# Mutating a minibinder against an NlpC/P60 domain-containing protein

Target, an NlpC/P60 domain-containing protein from Pseudomonadota: MDRPAYLRSLIGRPWSSSASCWHLAREVEREMFGRELPDAEVPSLPSWRWMIESIEGHPERARWREVERRPHGLVTAADGALVLMARSNRPAHIGVWLRPEQAIIHADQGAGVMLELMTTLRARGWARLRFYEPI

Starting minibinder, 65 residues: MIYGEDDDYIYLEPIEYKYKKNGRTYEDTYIFVYDKKKKTLSVFYFHIDLTGNYNVDYSQKTYKV

The site was largely hydrophobic. Binder Phe46 rested on the target's strand residues Ala103, Leu115 and Leu117, while binder Tyr58 reached from Leu115 to the helical Pro4 and Leu7. Binder Asp6 and Asp8 formed salt bridges with target Arg99.

All structures and changes in binding described here were computed, not measured.

## Trial 1

With Tyr11Asp and Val56Trp, the design was predicted to bind far worse, and both were dropped. Binder Tyr11, on strand 2, had contacted target Leu74 and Gln102, and Val56, on strand 6, had met target Ile11. No reliable pose emerged to distinguish lost aromatic packing from added bulk.

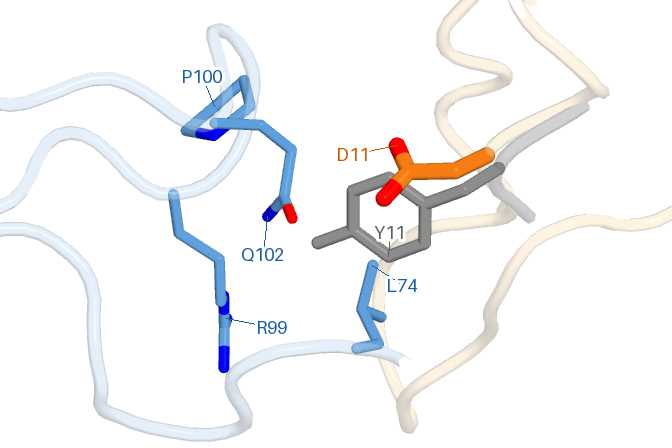
Tyr11Asp laid onto the earlier pose, with the old side chain gray, the new one orange, and target Leu74, Arg99, Pro100 and Gln102 blue. Throughout, dashed lines are the polar contacts of just the one model drawn; the text follows the consensus of the predictions, so the two can differ.

## Trial 2

Glu16Ser and Phe46Ile had a negative predicted effect and were discarded. On strand 5, isoleucine retained target Leu115 but lost Ala103 and Leu117, suggesting that it covered this hydrophobic patch less well than a ring. Binder position 16 had hardly engaged the target. Elsewhere, binder Asp8 lost its salt bridge.

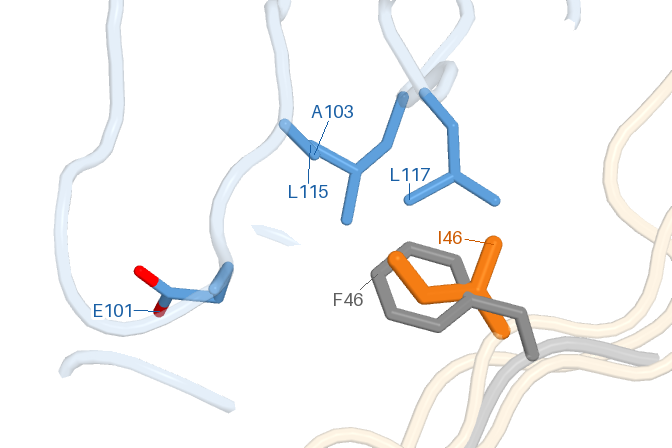
Phe46Ile beside target Ala103, Leu115 and Leu117.

## Trial 3

With Tyr3Gln and Asn55Ser, the modelled interface improved, and this became the best design so far. Glutamine on strand 1 lay against target Leu74 as tyrosine had, while binder position 55 had no lasting contact before or after. The contacts did not explain the gain.

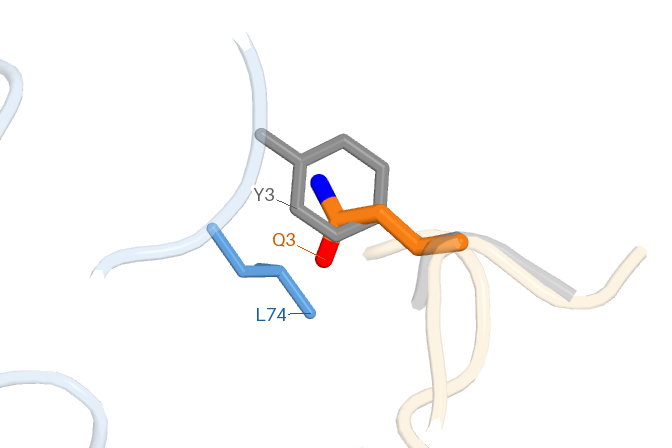
Tyr3Gln beside target Leu74.

## Trial 4

Glu16Arg and Phe44Tyr made the modelled interface deteriorate and were dropped. Arginine on strand 3 gained a hydrogen bond to target Thr119, and tyrosine on strand 5 preserved contact with target Pro100 and Glu101. Binder Tyr54 lost target Glu116 and its hydrogen bond to the Leu115 backbone, though neither was clearly the cause.

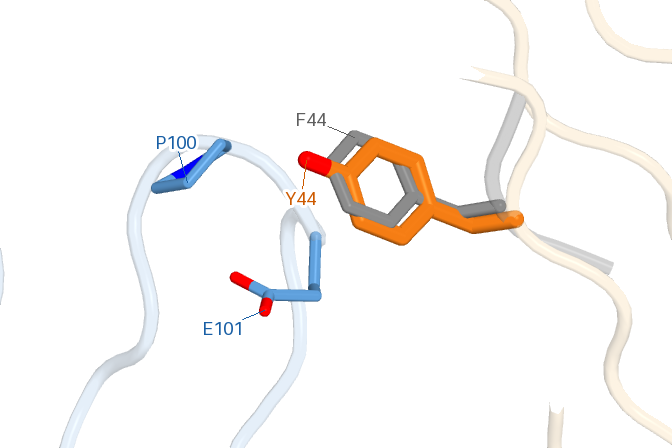
Phe44Tyr beside target Pro100 and Glu101.

## Trial 5

The predicted effect of Tyr9Gln and Val56Ala was strongly negative, so neither was kept. Binder Tyr9, on strand 2, had covered target Pro100, and Val56 had covered target Ile11. Both mutations removed nonpolar surface, a possible cost, but the variant could not be placed with confidence.

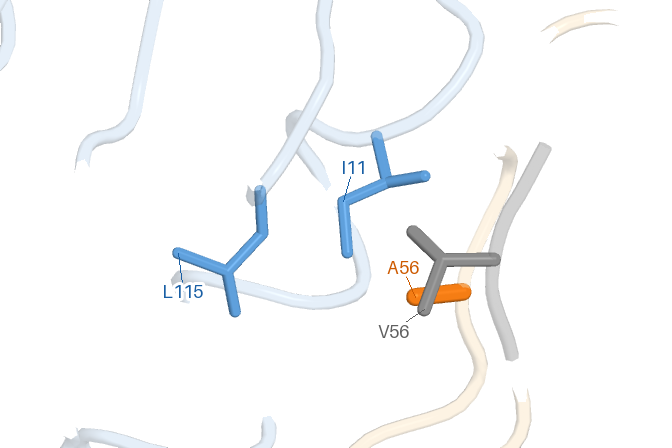
Val56Ala near target Ile11 and Leu115.

## Trial 6

Val33Leu and Tyr54Phe left predicted binding about the same and were not adopted. In the binder's loop, phenylalanine retained target Thr120 and Arg124 but lost Met114, Glu116 and the Leu115 hydrogen bond. Leucine on strand 4 reached target Pro100 as binder Tyr9 left it. Either the hydroxyl mattered little or other changes compensated.

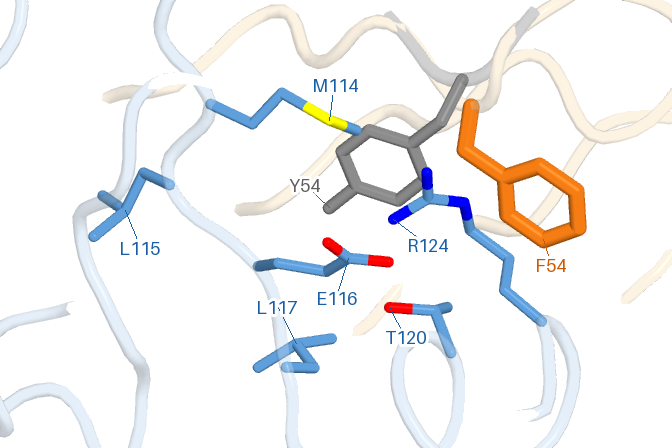
Tyr54Phe among target Met114, Leu115, Glu116, Thr120 and Arg124.

## Trial 7

A variant carrying Asp8Trp and Val56Trp was predicted to bind far worse and was set aside. The first mutation removed a loop carboxylate paired with target Arg99, and the second put a bulky indole where valine had met target Ile11. Without a dependable pose, lost charge pairing and crowding both remained conjectures.

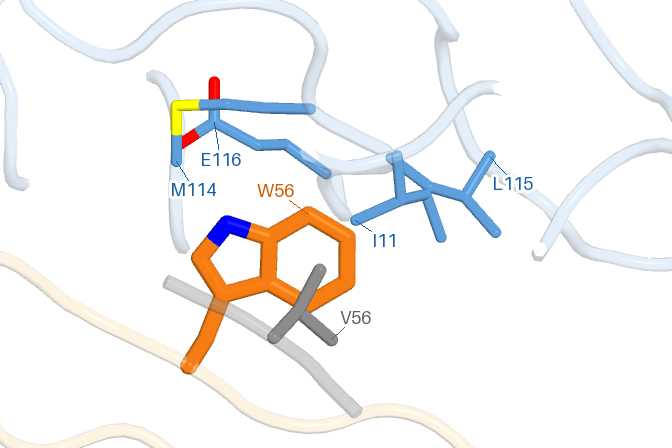
Val56Trp near target Ile11, Met114 and Leu115.

## Trial 8

Tyr54Trp with Ser59Gln had a roughly neutral predicted effect, leaving the best design so far unchanged. Tryptophan lay against the target's helical Thr120, Ala123 and Arg124, giving up Met114, Leu115 and Glu116. Glutamine on strand 6 hydrogen-bonded to target Arg8, while binder Gln3 lost target Leu74. Gains and losses may have cancelled.

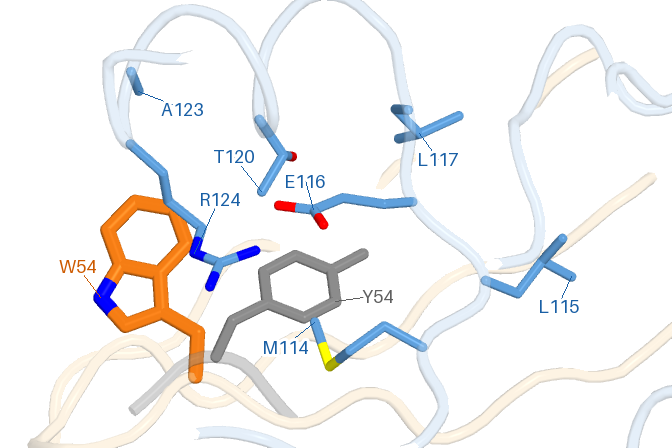
Tyr54Trp beside target Thr120, Ala123 and Arg124.

## Trial 9

After Gly4Trp and Glu27Ser, the modelled interface deteriorated sharply, and both were rejected. Tryptophan on strand 1 reached target Arg70, Leu74 and Thr76, where glycine had only grazed Leu74. Serine gave up faint contact with target Leu117 and Thr120. Binder Gln3 and Tyr54 also lost contacts, possibly reflecting a shifted fit.

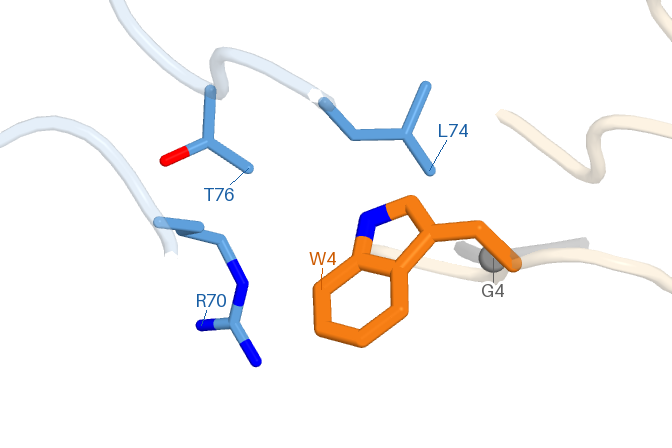
Gly4Trp beside target Arg70, Leu74 and Thr76.

## Trial 10

Glu5Trp and Tyr9Trp had a large negative predicted effect and were dropped. Binder Glu5 had only brushed target Leu74, whereas Tyr9 had rested on target Pro100. The larger rings may have been hard to accommodate on strands 1 and 2, but no trustworthy pose was available to check.

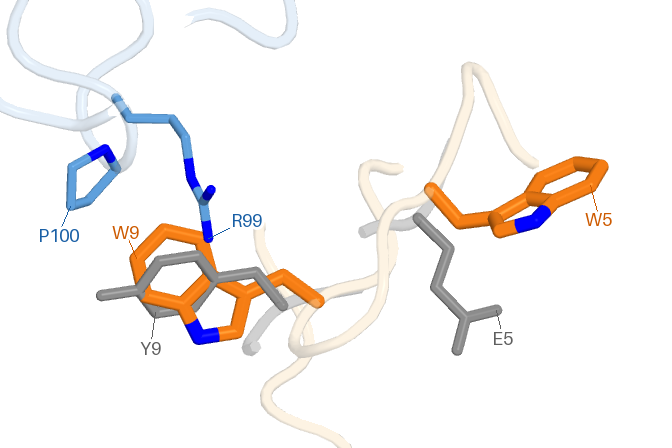
Tyr9Trp and Glu5Trp, with target Arg99 and Pro100.

## Trial 11

With Tyr54Val and Tyr58Met, predicted binding was far worse, and neither was retained. Binder Tyr58, on strand 6, had spanned target Pro4, Leu7, Ile11 and Leu115, a nonpolar surface suited to a broad ring. The new pose was uncertain, and the simultaneous loop mutation prevented blaming methionine alone.

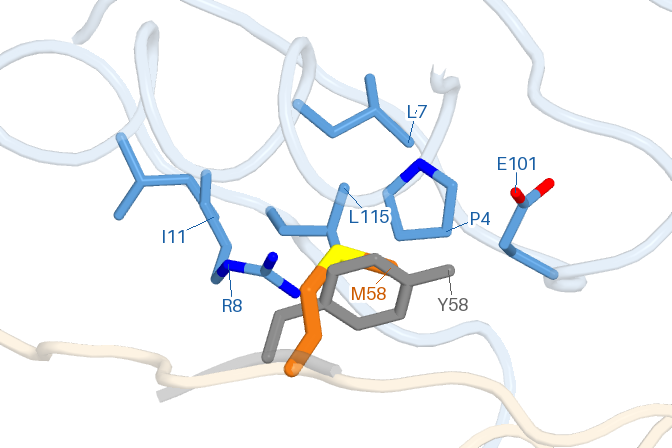
Tyr58Met near target Pro4, Leu7, Ile11 and Leu115.

## Trial 12

Phe46Tyr and Asn53Glu gave a design predicted to bind worse, which was discarded. Tyrosine kept target Ala103, Leu115 and Leu117 and added a hydrogen bond to the Glu101 backbone. In the binder's loop, Asn53 had touched target Ala111, whereas glutamate sat near target Asp108. Charge repulsion was a plausible cause, though not isolated.

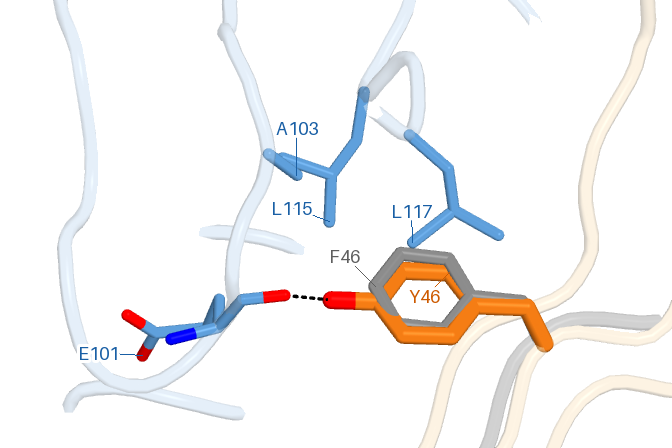
Phe46Tyr among target Glu101, Ala103, Leu115 and Leu117.

## Trial 13

Ile48Thr and Tyr58Arg greatly worsened the modelled interface and were rejected. Binder Ile48 had only skimmed target Leu117 and Thr120, while Tyr58 had occupied the patch around target Leu7 and Ile11. A charge probably suited that nonpolar patch poorly, although the variant had no reliable placement.

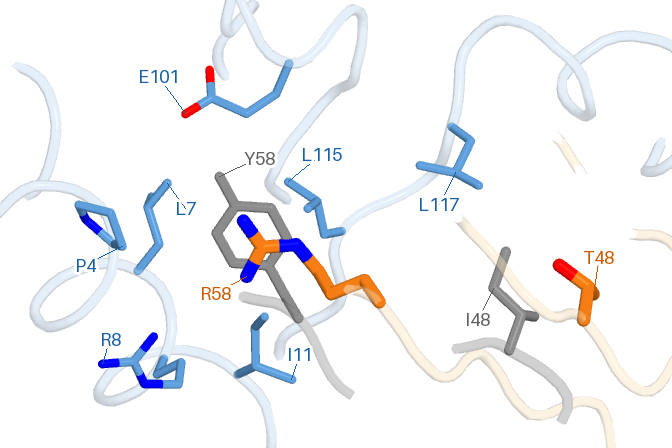
Tyr58Arg and Ile48Thr, with target Leu7, Ile11, Leu115 and Leu117.

## Trial 14

For Tyr9Met and Glu16Leu, the predicted effect was negative, and both were dropped. Methionine lost the contact with target Pro100, and leucine found no stable partner. Binder Tyr54 also slipped from target Met114, Leu115 and Glu116. Tyrosine often stacks well on proline, which may partly explain the cost of replacing it.

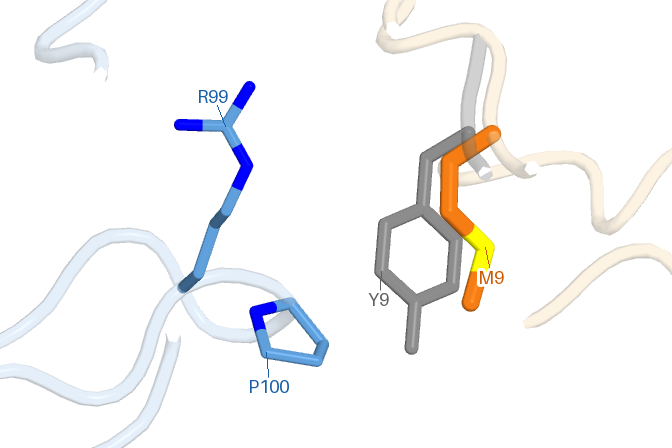
Tyr9Met near target Arg99 and Pro100.

## Trial 15

The variant with Gly4Leu and Tyr54Ile was predicted to bind far worse and was not kept. Leucine settled against target Leu74, but isoleucine only grazed target Ala111 and Met114 and lost Thr120 and Arg124. Binder Val56 also left target Ile11. Loosening around the loop may have contributed, as may replacing glycine.

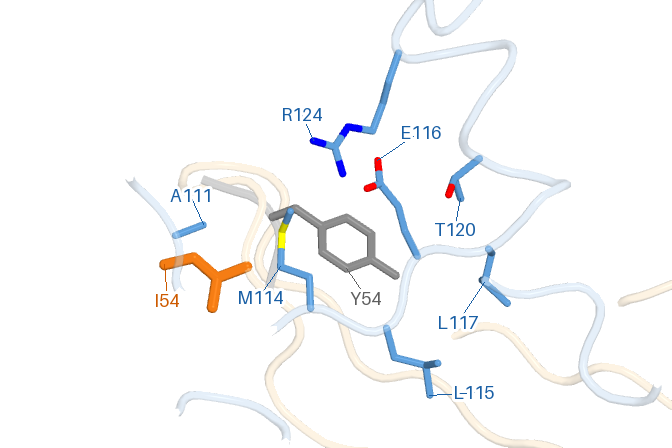
Tyr54Ile near target Ala111, Met114, Thr120 and Arg124.

## Trial 16

Ile31Leu and Tyr54Pro had a positive predicted effect and joined the best design so far. Binder position 31, on strand 4, stayed marginal to the interface. Proline kept target Met114 and Arg124 and gained Ala111, while losing Glu116, Thr120 and the Leu115 hydrogen bond. Binder Asn53 now reached target Gly110, and binder Val56 reached target Met114. Proline's rigid backbone may have shaped the loop favorably, though neither mutation was tested alone.

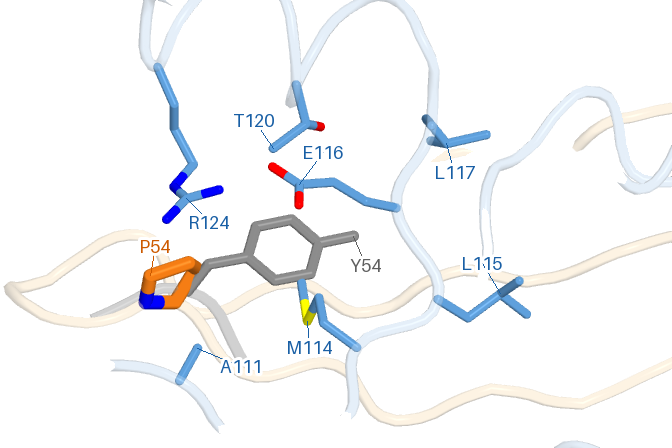
Tyr54Pro beside target Ala111, Met114 and Arg124.

## Trial 17

With Val33Asp and Ile48Val, the modelled interface deteriorated severely, and both were discarded. Binder Val33 had lightly touched target Pro100, and Ile48 had skimmed target Leu117 and Thr120. Aspartate might have disturbed strand 4 or repelled target Glu101, but the pose was too uncertain to tell.

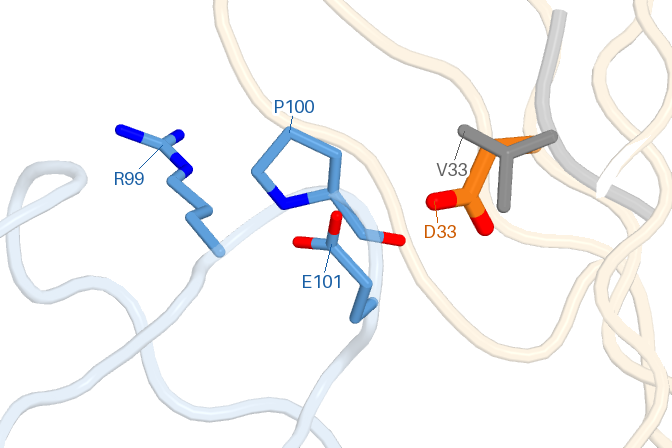
Val33Asp near target Arg99, Pro100 and Glu101.

## Trial 18

Ser55Phe and Tyr58His, both on strand 6, had a strongly negative predicted effect and were dropped. Serine had only brushed target Met114. Histidine, smaller and more polar than tyrosine, may have covered target Pro4, Leu7, Ile11 and Leu115 less well, although no dependable complex was obtained.

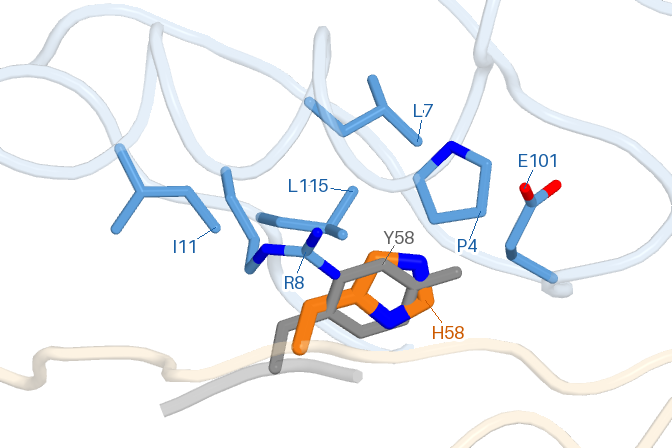
Tyr58His near target Pro4, Leu7, Ile11 and Leu115.

## Trial 19

With Thr29Gly and Phe44Met, the design was predicted to bind worse, so neither was kept. Glycine lost threonine's contact with target Leu117, while methionine retained target Pro100 and Glu101. Binder Tyr58 lost target Leu7 and Ile11, suggesting that changes on strands 4 and 5 had spread across the interface.

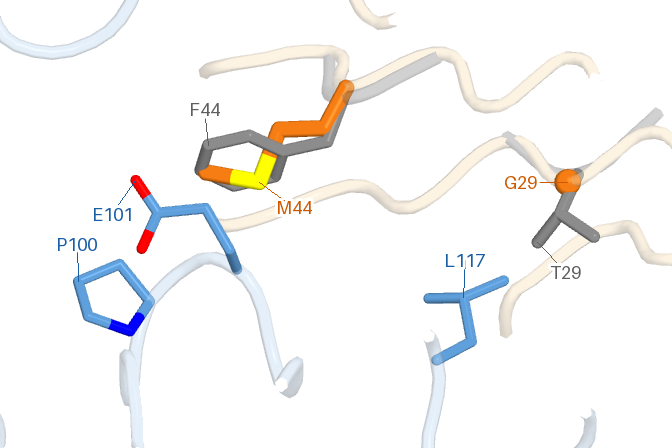
Phe44Met and Thr29Gly, with target Pro100, Glu101 and Leu117.

## The final design

The best design overall came from trial 16 and carried Tyr3Gln, Ile31Leu, Tyr54Pro and Asn55Ser. It was predicted to bind far better than the start, with a confidently modelled interface.

Final sequence: MIQGEDDDYIYLEPIEYKYKKNGRTYEDTYLFVYDKKKKTLSVFYFHIDLTGNPSVDYSQKTYKV

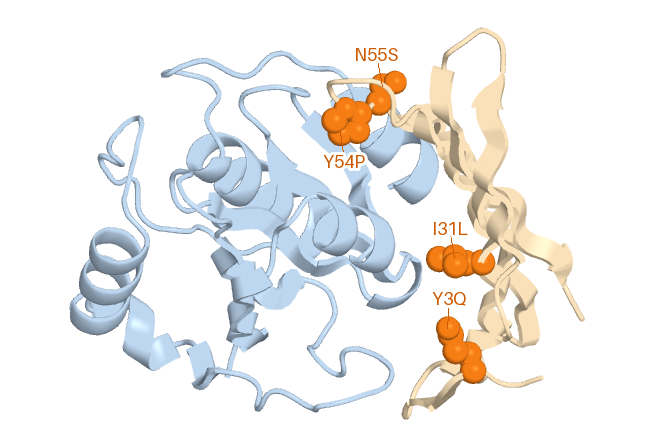
The final complex, with the target pale blue, the binder pale orange and the mutated side chains as orange spheres.

## What this target wants from a binder

The predictions favored aromatic rings over the target's hydrophobic patches: binder Phe46 on Ala103, Leu115 and Leu117, binder Tyr58 on Pro4, Leu7, Ile11 and Leu115, and binder Tyr9 and Phe44 on Pro100. Around them, they favored keeping a compact Val56 against target Ile11, Thr29 against target Leu117, Tyr11 against target Leu74 and Gln102, and acidic residues at 6 and 8 beside target Arg99. At binder position 54, proline accompanied an improvement and aromatic rings were tolerated.

Mutations always came in pairs, so these preferences are inferences. On the binder, the predictions argued against replacing Tyr9 or Tyr58, resizing Val56, enlarging Gly4, putting valine or isoleucine at 54, and adding negative charge at 33 or 53. A new hydrogen bond did not by itself signal better predicted binding.